# Editing an antibody Fv against a Desulfovibrionaceae amino acid-binding protein

The starting design is an antibody Fv whose heavy and light chains close around the N-terminus of its target, an amino acid-binding protein from Desulfovibrionaceae. All structures and binding outcomes here are computed predictions, with no measurement behind them.

Starting design: VH: QVQLVQSGAEVKKPGASVKVSCKASGYTFTDKEIHWVRQAPGQGLEYMGWISPNRGITNYAQKFQGRVTMTRDTSISTVYMEVRRLRSDDTAVYYCATGIDNNIVWGQGTLVTVSS VL: DIVMTQSPSSLSASVGDRVTITCRASQNVHNMLHWYQHEPGKAPKLLIYAASKLAGGVTSRFSGSGSGTDFTLTISTLQPEDFATYYCLQDRLTIDTFGGGTKVDIK

Target, possibly one domain of the protein: MFDRNVTKVVQDCILDSGIQAKVVAEKINKPYSTLMREINPFDASAKLGAETLLEIMKVTDDIRPLQFMAMEMGYDLDTGTA

Modelled complex:
Amino acid sequence: MFDRNVTKVVQDCILDSGIQAKVVAEKINKPYSTLMREINPFDASAKLGAETLLEIMKVTDDIRPLQFMAMEMGYDLDTGTA
Amino acid sequence: QVQLVQSGAEVKKPGASVKVSCKASGYTFTDKEIHWVRQAPGQGLEYMGWISPNRGITNYAQKFQGRVTMTRDTSISTVYMEVRRLRSDDTAVYYCATGIDNNIVWGQGTLVTVSS
Amino acid sequence: DIVMTQSPSSLSASVGDRVTITCRASQNVHNMLHWYQHEPGKAPKLLIYAASKLAGGVTSRFSGSGSGTDFTLTISTLQPEDFATYYCLQDRLTIDTFGGGTKVDIK
């Protein structure tokens, strides 16, 4: 589609996590069907909220969405944290 | 009304370089990356890479790493794609493209001919 | 880079035929697989996006199916304007890749 967006990266976080998407939805207290619409990068009508984005990164232990956003703003994340 | 307009056809000798421009209009230039695709005569479509105009971040397909450079000039809403050390198999039509609203806007294409 | 294997590389068909084209990805691309129609001398035209969704202004004779690694484009009733070359494209990762193309010729 020649269209990079952060929602594609969030969908990958869930699908690559080894955690079933229904379990991710349960852990973040969100209906499964709602989560699946919000992480669909091709659905312009469903918006992924910033709080949901943060919760997904915590549950999947995957900061690729944060890295994507930093790069778009011209920053590179140096993960010097423990 | 989104439009990508490319520079005109070029003829080059092997070993030279070519720089193709792609001028964007009808949207906020810094919001969208620009992708480059080429097609050699009698061949399939070949993906080359992309540039994000905001910070000039680039990524190139493995085949082109080291020979292709993409740059931008935000003051004139234009990206550039340069191929160095041209070979005869770089003869192709080169396209810029961007995705908007689940659709694709293409440049008109730029024929680059590399001949001895 | 993800390798896309498209088949057949060419086929001959008559107006009115049902045509089926396949793509296989070397690794999972989920639904991030798109189909393009290409005529020489023109820019490629998006037909199907997200494996199965019809692009704006595209006739419903075109349909797509599949997910993961195996994908199919179907033309239900081939028309004279459908004689072209068809490509799949994946855009799951940082670098996109095209399939090798399928040329659909008049029989």

Numbering is sequential along each chain. Binder residues are marked heavy or light, and other numbered residues belong to the target.

The target's Phe2 sits in a pocket between the chains, with Met1 alongside. Heavy Lys32 forms a salt bridge with Asp3, light Asp91 with Lys8, and light Arg92 with Asp12 and Asp16. The light chain also covers Phe42, while heavy CDR-H2 reaches Met71, Met73 and Gly74.

Each round edits the reference, the best design so far, which begins as this Fv.

## Round 1

What does light p.Tyr49Ile do? It comes out about level in the prediction and is not kept. The framework tyrosine touches Met1 and Phe42, whereas isoleucine reaches only Phe42. A new hydrogen bond from light Lys53 to the Phe42 backbone may offset the loss.

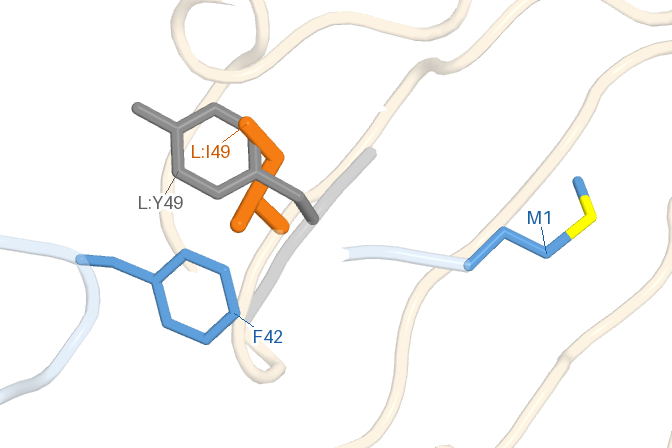
Light p.Tyr49Ile is shown near Met1 and Phe42, with the old side chain gray, the new one orange and target residues blue. Each close-up shows one of several predicted models, with close polar atoms joined by dashes; the text counts only contacts that most of the models share.

## Round 2

How does heavy p.Lys32Met fare? The prediction puts it far behind. Methionine has a similar shape to this CDR-H1 lysine but no charge to pair with Asp3. That may explain the drop, though the variant has no reliable pose to inspect.

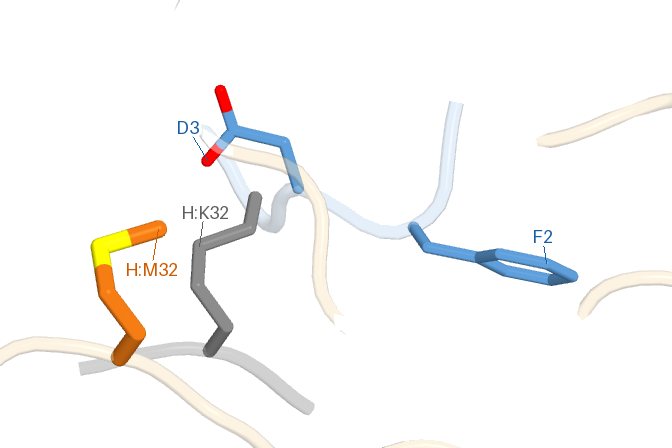
Heavy p.Lys32Met appears beside Phe2 and Asp3.

## Round 3

What follows from light p.Asp91Tyr? It comes out far behind in the prediction. The CDR-L3 aspartate pairs with Lys8 and hydrogen-bonds to the Met1 backbone. The variant cannot be placed confidently, but a bulky, neutral ring plausibly disrupts this polar site.

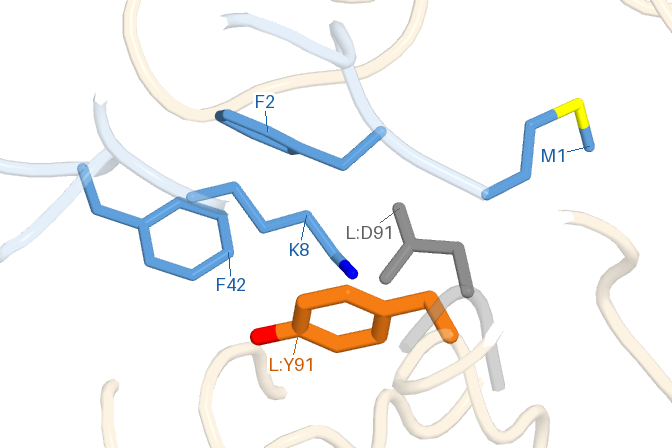
Light p.Asp91Tyr is drawn with Met1, Phe2, Lys8 and Phe42.

## Round 4

Where does heavy p.Gly99Ser land? In the prediction it falls behind the reference. Serine keeps glycine's backbone hydrogen bond with Phe2, adds a bond to Met1 and touches Asp3. However, heavy Asn102 loses its bond to the Phe42 backbone, suggesting that a side chain here disturbs CDR-H3.

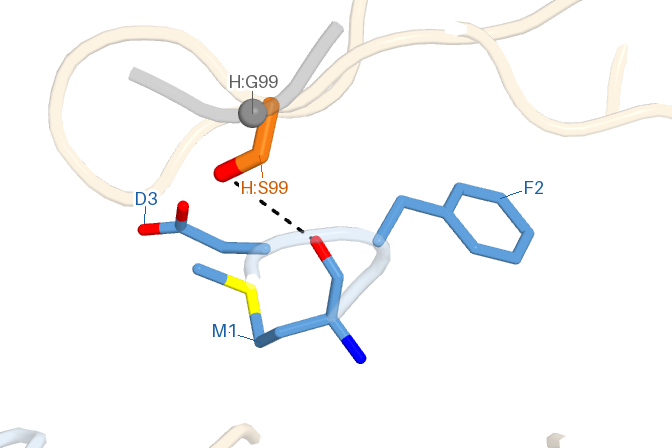
Heavy p.Gly99Ser is shown with Met1, Phe2 and Asp3.

## Round 5

What about heavy p.Gly99Leu? This also comes out behind in the prediction. Leucine rests against Met1 and Asp3 but gives up the backbone bond with Phe2. Despite new contacts elsewhere, heavy Asn102 again loses its Phe42 bond, so the loop seems to prefer glycine's small size.

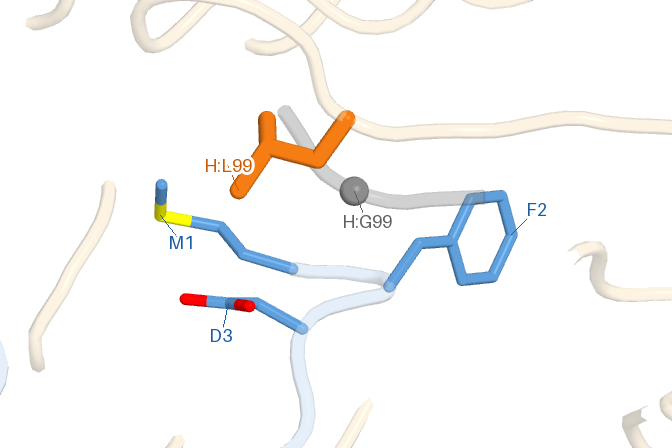
Heavy p.Gly99Leu appears with Met1, Phe2 and Asp3.

## Round 6

How does light p.Arg92Gly compare? It ends up behind in the prediction, without a dependable pose. The arginine bridges Asp12 and Asp16, a helical turn apart, and glycine offers no charge to this acidic patch, which probably accounts for the decline.

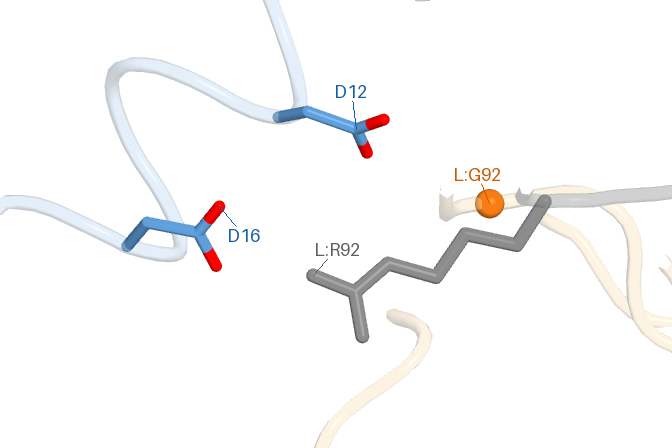
Light p.Arg92Gly is drawn beside Asp12 and Asp16.

## Round 7

What happens with heavy p.Asn102Arg? The variant comes out far behind in the prediction. Asparagine hydrogen-bonds to the Phe42 backbone. A long, charged arginine may not fit that spacing, although its modelled placement is too uncertain to tell.

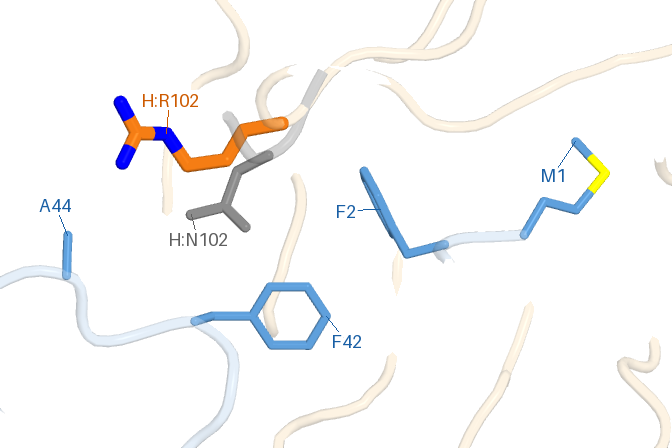
Heavy p.Asn102Arg is shown with Met1, Phe2, Phe42 and Ala44.

## Round 8

What is the effect of heavy p.His35Tyr? The prediction places it behind. Histidine lies against Phe2, while tyrosine touches Met1 and hydrogen-bonds to Arg4 and the Phe2 backbone. Meanwhile heavy Arg55 and heavy Asn102 lose their bonds to the target backbone, so the larger ring may shift the target.

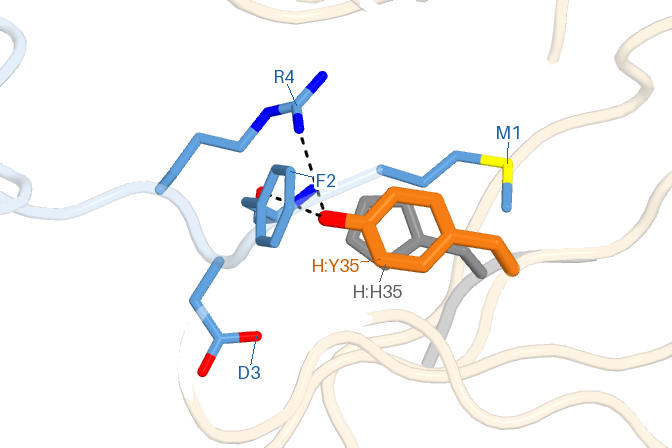
Heavy p.His35Tyr appears with target residues Met1 through Arg4.

## Round 9

How does heavy p.Arg55Lys turn out? It comes out ahead in the prediction and becomes the reference. Lysine keeps the positive charge and the CDR-H2 contacts with Met73 and Gly74, but loses arginine's hydrogen bond to the Met73 backbone. The contacts do not explain the gain.

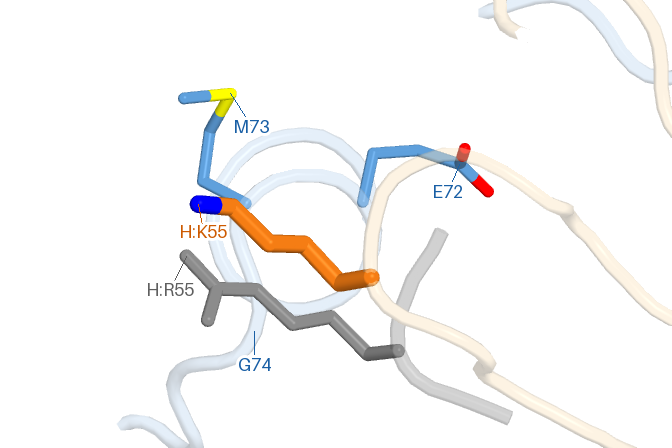
Heavy p.Arg55Lys is drawn near Glu72, Met73 and Gly74.

## Round 10

Where does heavy p.Lys32Thr leave the design? It lands far behind the new reference in the prediction, with no trustworthy pose. Short, neutral threonine cannot replace the salt bridge to Asp3, on which this version of the interface appears to depend.

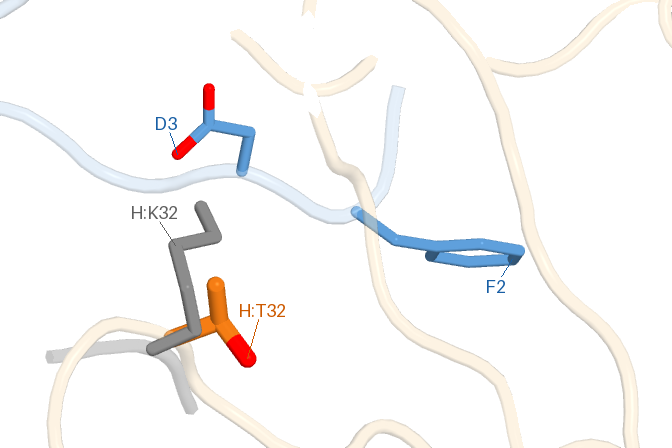
Heavy p.Lys32Thr is shown beside Phe2 and Asp3.

## Round 11

What does light p.Arg92Gln bring? The prediction leaves it far behind. Arginine pairs with Asp12 and Asp16 despite the target's like-charged Arg64 nearby. Glutamine, like glycine, yields no reliable pose, which suggests that polarity cannot stand in for positive charge here.

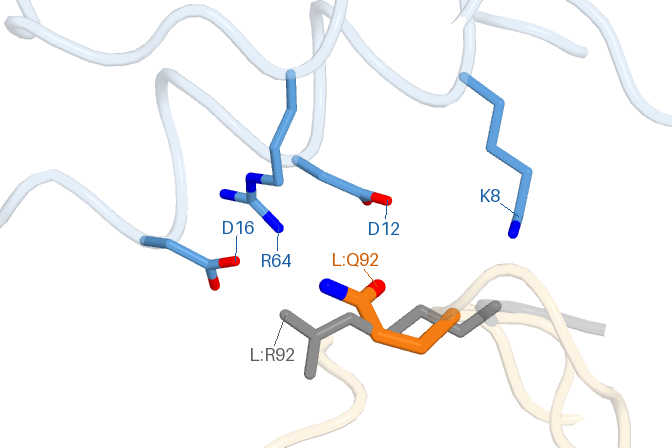
Light p.Arg92Gln appears with Lys8, Asp12, Asp16 and Arg64.

## Round 12

How do heavy p.Trp50Tyr/p.Ala97Lys/p.Ile104Glu and light p.His30Asp fare together? They come out far behind in the prediction, and the pose is unresolved.

In the reference, heavy Trp50 lies against Arg4, heavy Ala97 and heavy Ile104 flank Phe2, and light His30 hydrogen-bonds to Asp12 and Asp16. Putting charges in a largely hydrophobic pocket could hurt, as could setting an acid beside two others, but no single edit can be blamed.

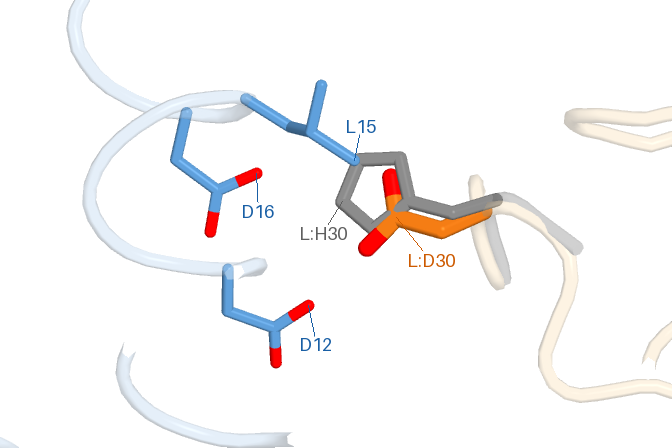
Light p.His30Asp is shown near Asp12, Leu15 and Asp16, with the variant laid onto the reference's pose.

## Round 13

What comes of heavy p.Lys32Thr with light p.His30Arg/p.Met32Tyr/p.Thr94Glu? The set comes out ahead in the prediction, and all four edits enter the reference.

Light Arg30 forms salt bridges with Asp12 and Asp16 where histidine makes hydrogen bonds. Light Tyr32 keeps methionine's contact with Lys8, extends to Pro41 and Phe42, and hydrogen-bonds to Gln11. Light Glu94 pairs with Arg4, whereas the threonine has no steady contact. Heavy Glu33 also gains a bridge to Arg4, though light Asp91 loses its bridge to Lys8 and heavy Ile57 loosens from Met71.

Heavy Thr32 touches Asp3 without lysine's salt bridge. Since that edit alone falls far behind, the light-chain edits apparently compensate, in unknown shares.

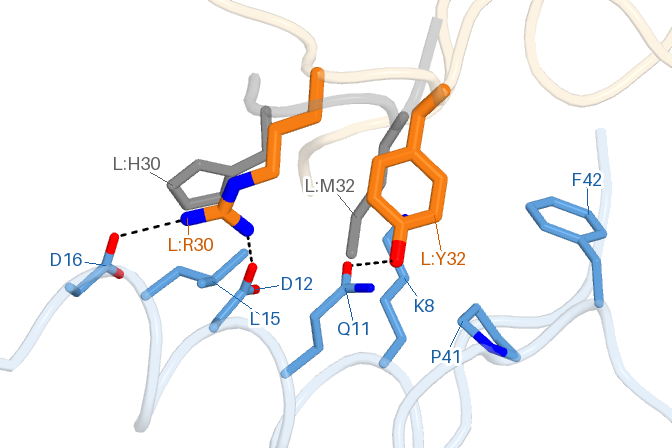
Light p.His30Arg/p.Met32Tyr is drawn with Lys8, Gln11, Asp12, Leu15, Asp16, Pro41 and Phe42.

## Round 14

How does heavy p.Ile104Val do? It finishes about even in the prediction, so the reference stands. Valine is one carbon smaller but still touches Met1 and Phe2, which may be enough here. New Met1 contacts from heavy Gly99 and light Phe98 bring no clear advantage.

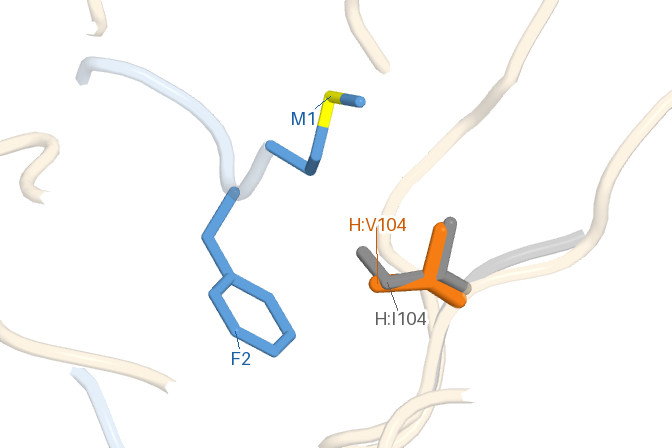
Heavy p.Ile104Val appears beside Met1 and Phe2.

## Round 15

What results from heavy p.Glu33Asp with light p.Tyr32Asn/p.Tyr49Arg/p.Asp96Ala? In the prediction they fall far behind, with no dependable pose.

The edits shorten heavy Glu33, which pairs with Arg4, remove two rings that meet Phe42, and take away the light Asp96 side chain that bonds to the Met1 backbone. Any of these losses might matter, and their effects cannot be separated.

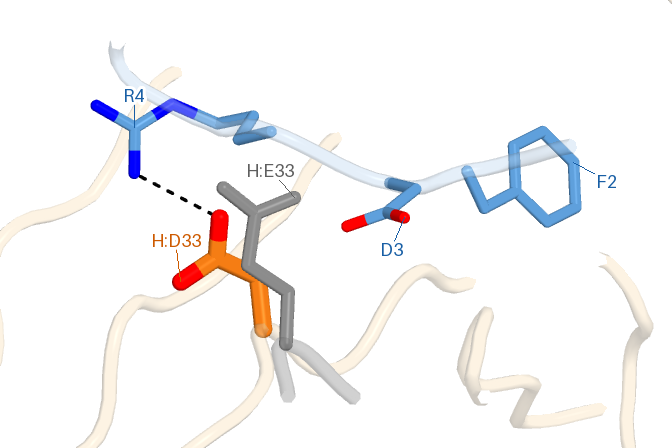
Heavy p.Glu33Asp is shown with Phe2, Asp3 and Arg4.

## Round 16

Where do heavy p.Glu33Leu/p.Ile57Leu and light p.Tyr32Trp/p.Leu89Val finish? They come out far behind in the prediction.

Replacing heavy Glu33 removes a charge that pairs with Arg4, and tryptophan lacks the hydroxyl that light Tyr32 can offer Gln11. Light Leu89 lies against Met1, which valine may not reach, while heavy Ile57 only grazes Met71. With several edits and no reliable pose, the cause remains open.

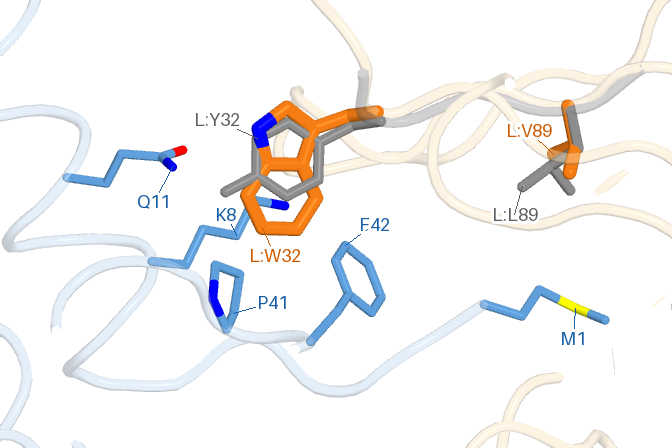
Light p.Tyr32Trp/p.Leu89Val appears with Met1, Lys8, Gln11, Pro41 and Phe42, the variant laid onto the reference's pose.

## Round 17

What does heavy p.Ile57Arg do? The prediction puts it ahead, and it joins the reference. Where isoleucine scarcely reaches Met71, arginine rests against it and forms a salt bridge with Glu72. Its long stem and charged tip seem to suit this pairing of hydrophobic and acidic helix residues.

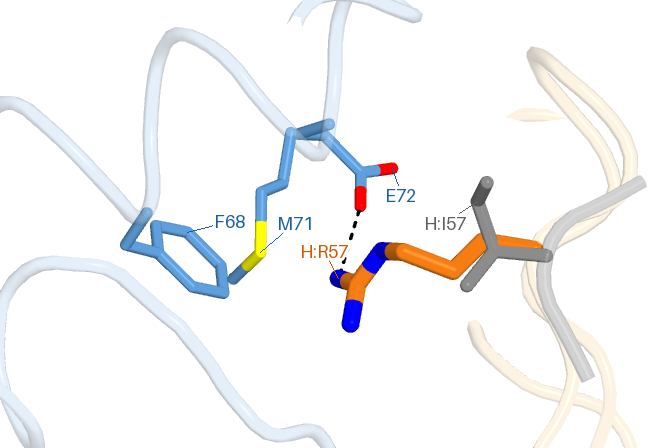
Heavy p.Ile57Arg is drawn with Phe68, Met71 and Glu72.

## The final design

The best design carries heavy p.Lys32Thr/p.Arg55Lys/p.Ile57Arg and light p.His30Arg/p.Met32Tyr/p.Thr94Glu. It comes out far ahead of the start in the prediction, and its interface is modelled with moderate confidence.

Final sequence: VH: QVQLVQSGAEVKKPGASVKVSCKASGYTFTDTEIHWVRQAPGQGLEYMGWISPNKGRTNYAQKFQGRVTMTRDTSISTVYMEVRRLRSDDTAVYYCATGIDNNIVWGQGTLVTVSS VL: DIVMTQSPSSLSASVGDRVTITCRASQNVRNYLHWYQHEPGKAPKLLIYAASKLAGGVTSRFSGSGSGTDFTLTISTLQPEDFATYYCLQDRLEIDTFGGGTKVDIK

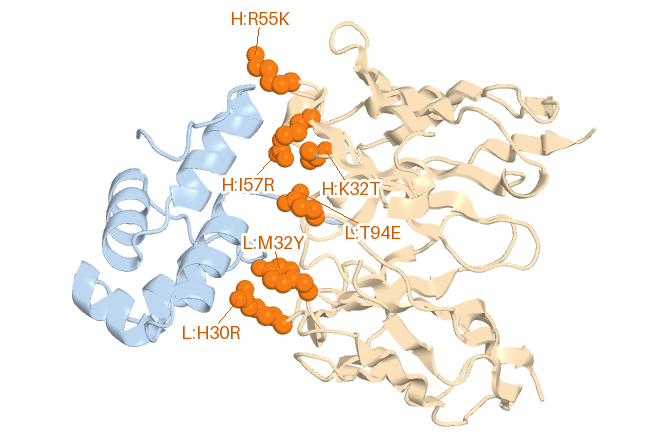
The whole final complex shows the target in pale blue, the binder in pale orange and side chains that differ from the start as orange spheres.

## What this target wants from a binder

The predictions favor a largely hydrophobic pocket for the target's N-terminus, lined by heavy Val37, Tyr47, Ala97, Ile104 and Trp106 and light Leu89. Phe2 occupies it in the starting model and Met1 in the final one, so the exact fit is uncertain. Valine serves about as well at heavy 104.

Around the pocket, they favor complementary charges: arginines at light 30 and 92 for Asp12 and Asp16, arginine at heavy 57 for Glu72, and acids near Arg4. In the final model, heavy Glu33 and light Asp96 bridge Arg4, while light Glu94 makes a backbone hydrogen bond to it. Tyrosine at light 32 covers Pro41 and Phe42, and lysine is preferred to arginine at heavy 55. The retained light-chain edits are supported only as a group.

The predictions also favor keeping heavy His35, Gly99 and Asn102 and light Asp91, where larger replacements fall behind even when they add contacts. They argue against neutralizing light Arg92, against removing the charge of heavy Lys32 without compensating edits and, more tentatively, against adding charges inside the pocket.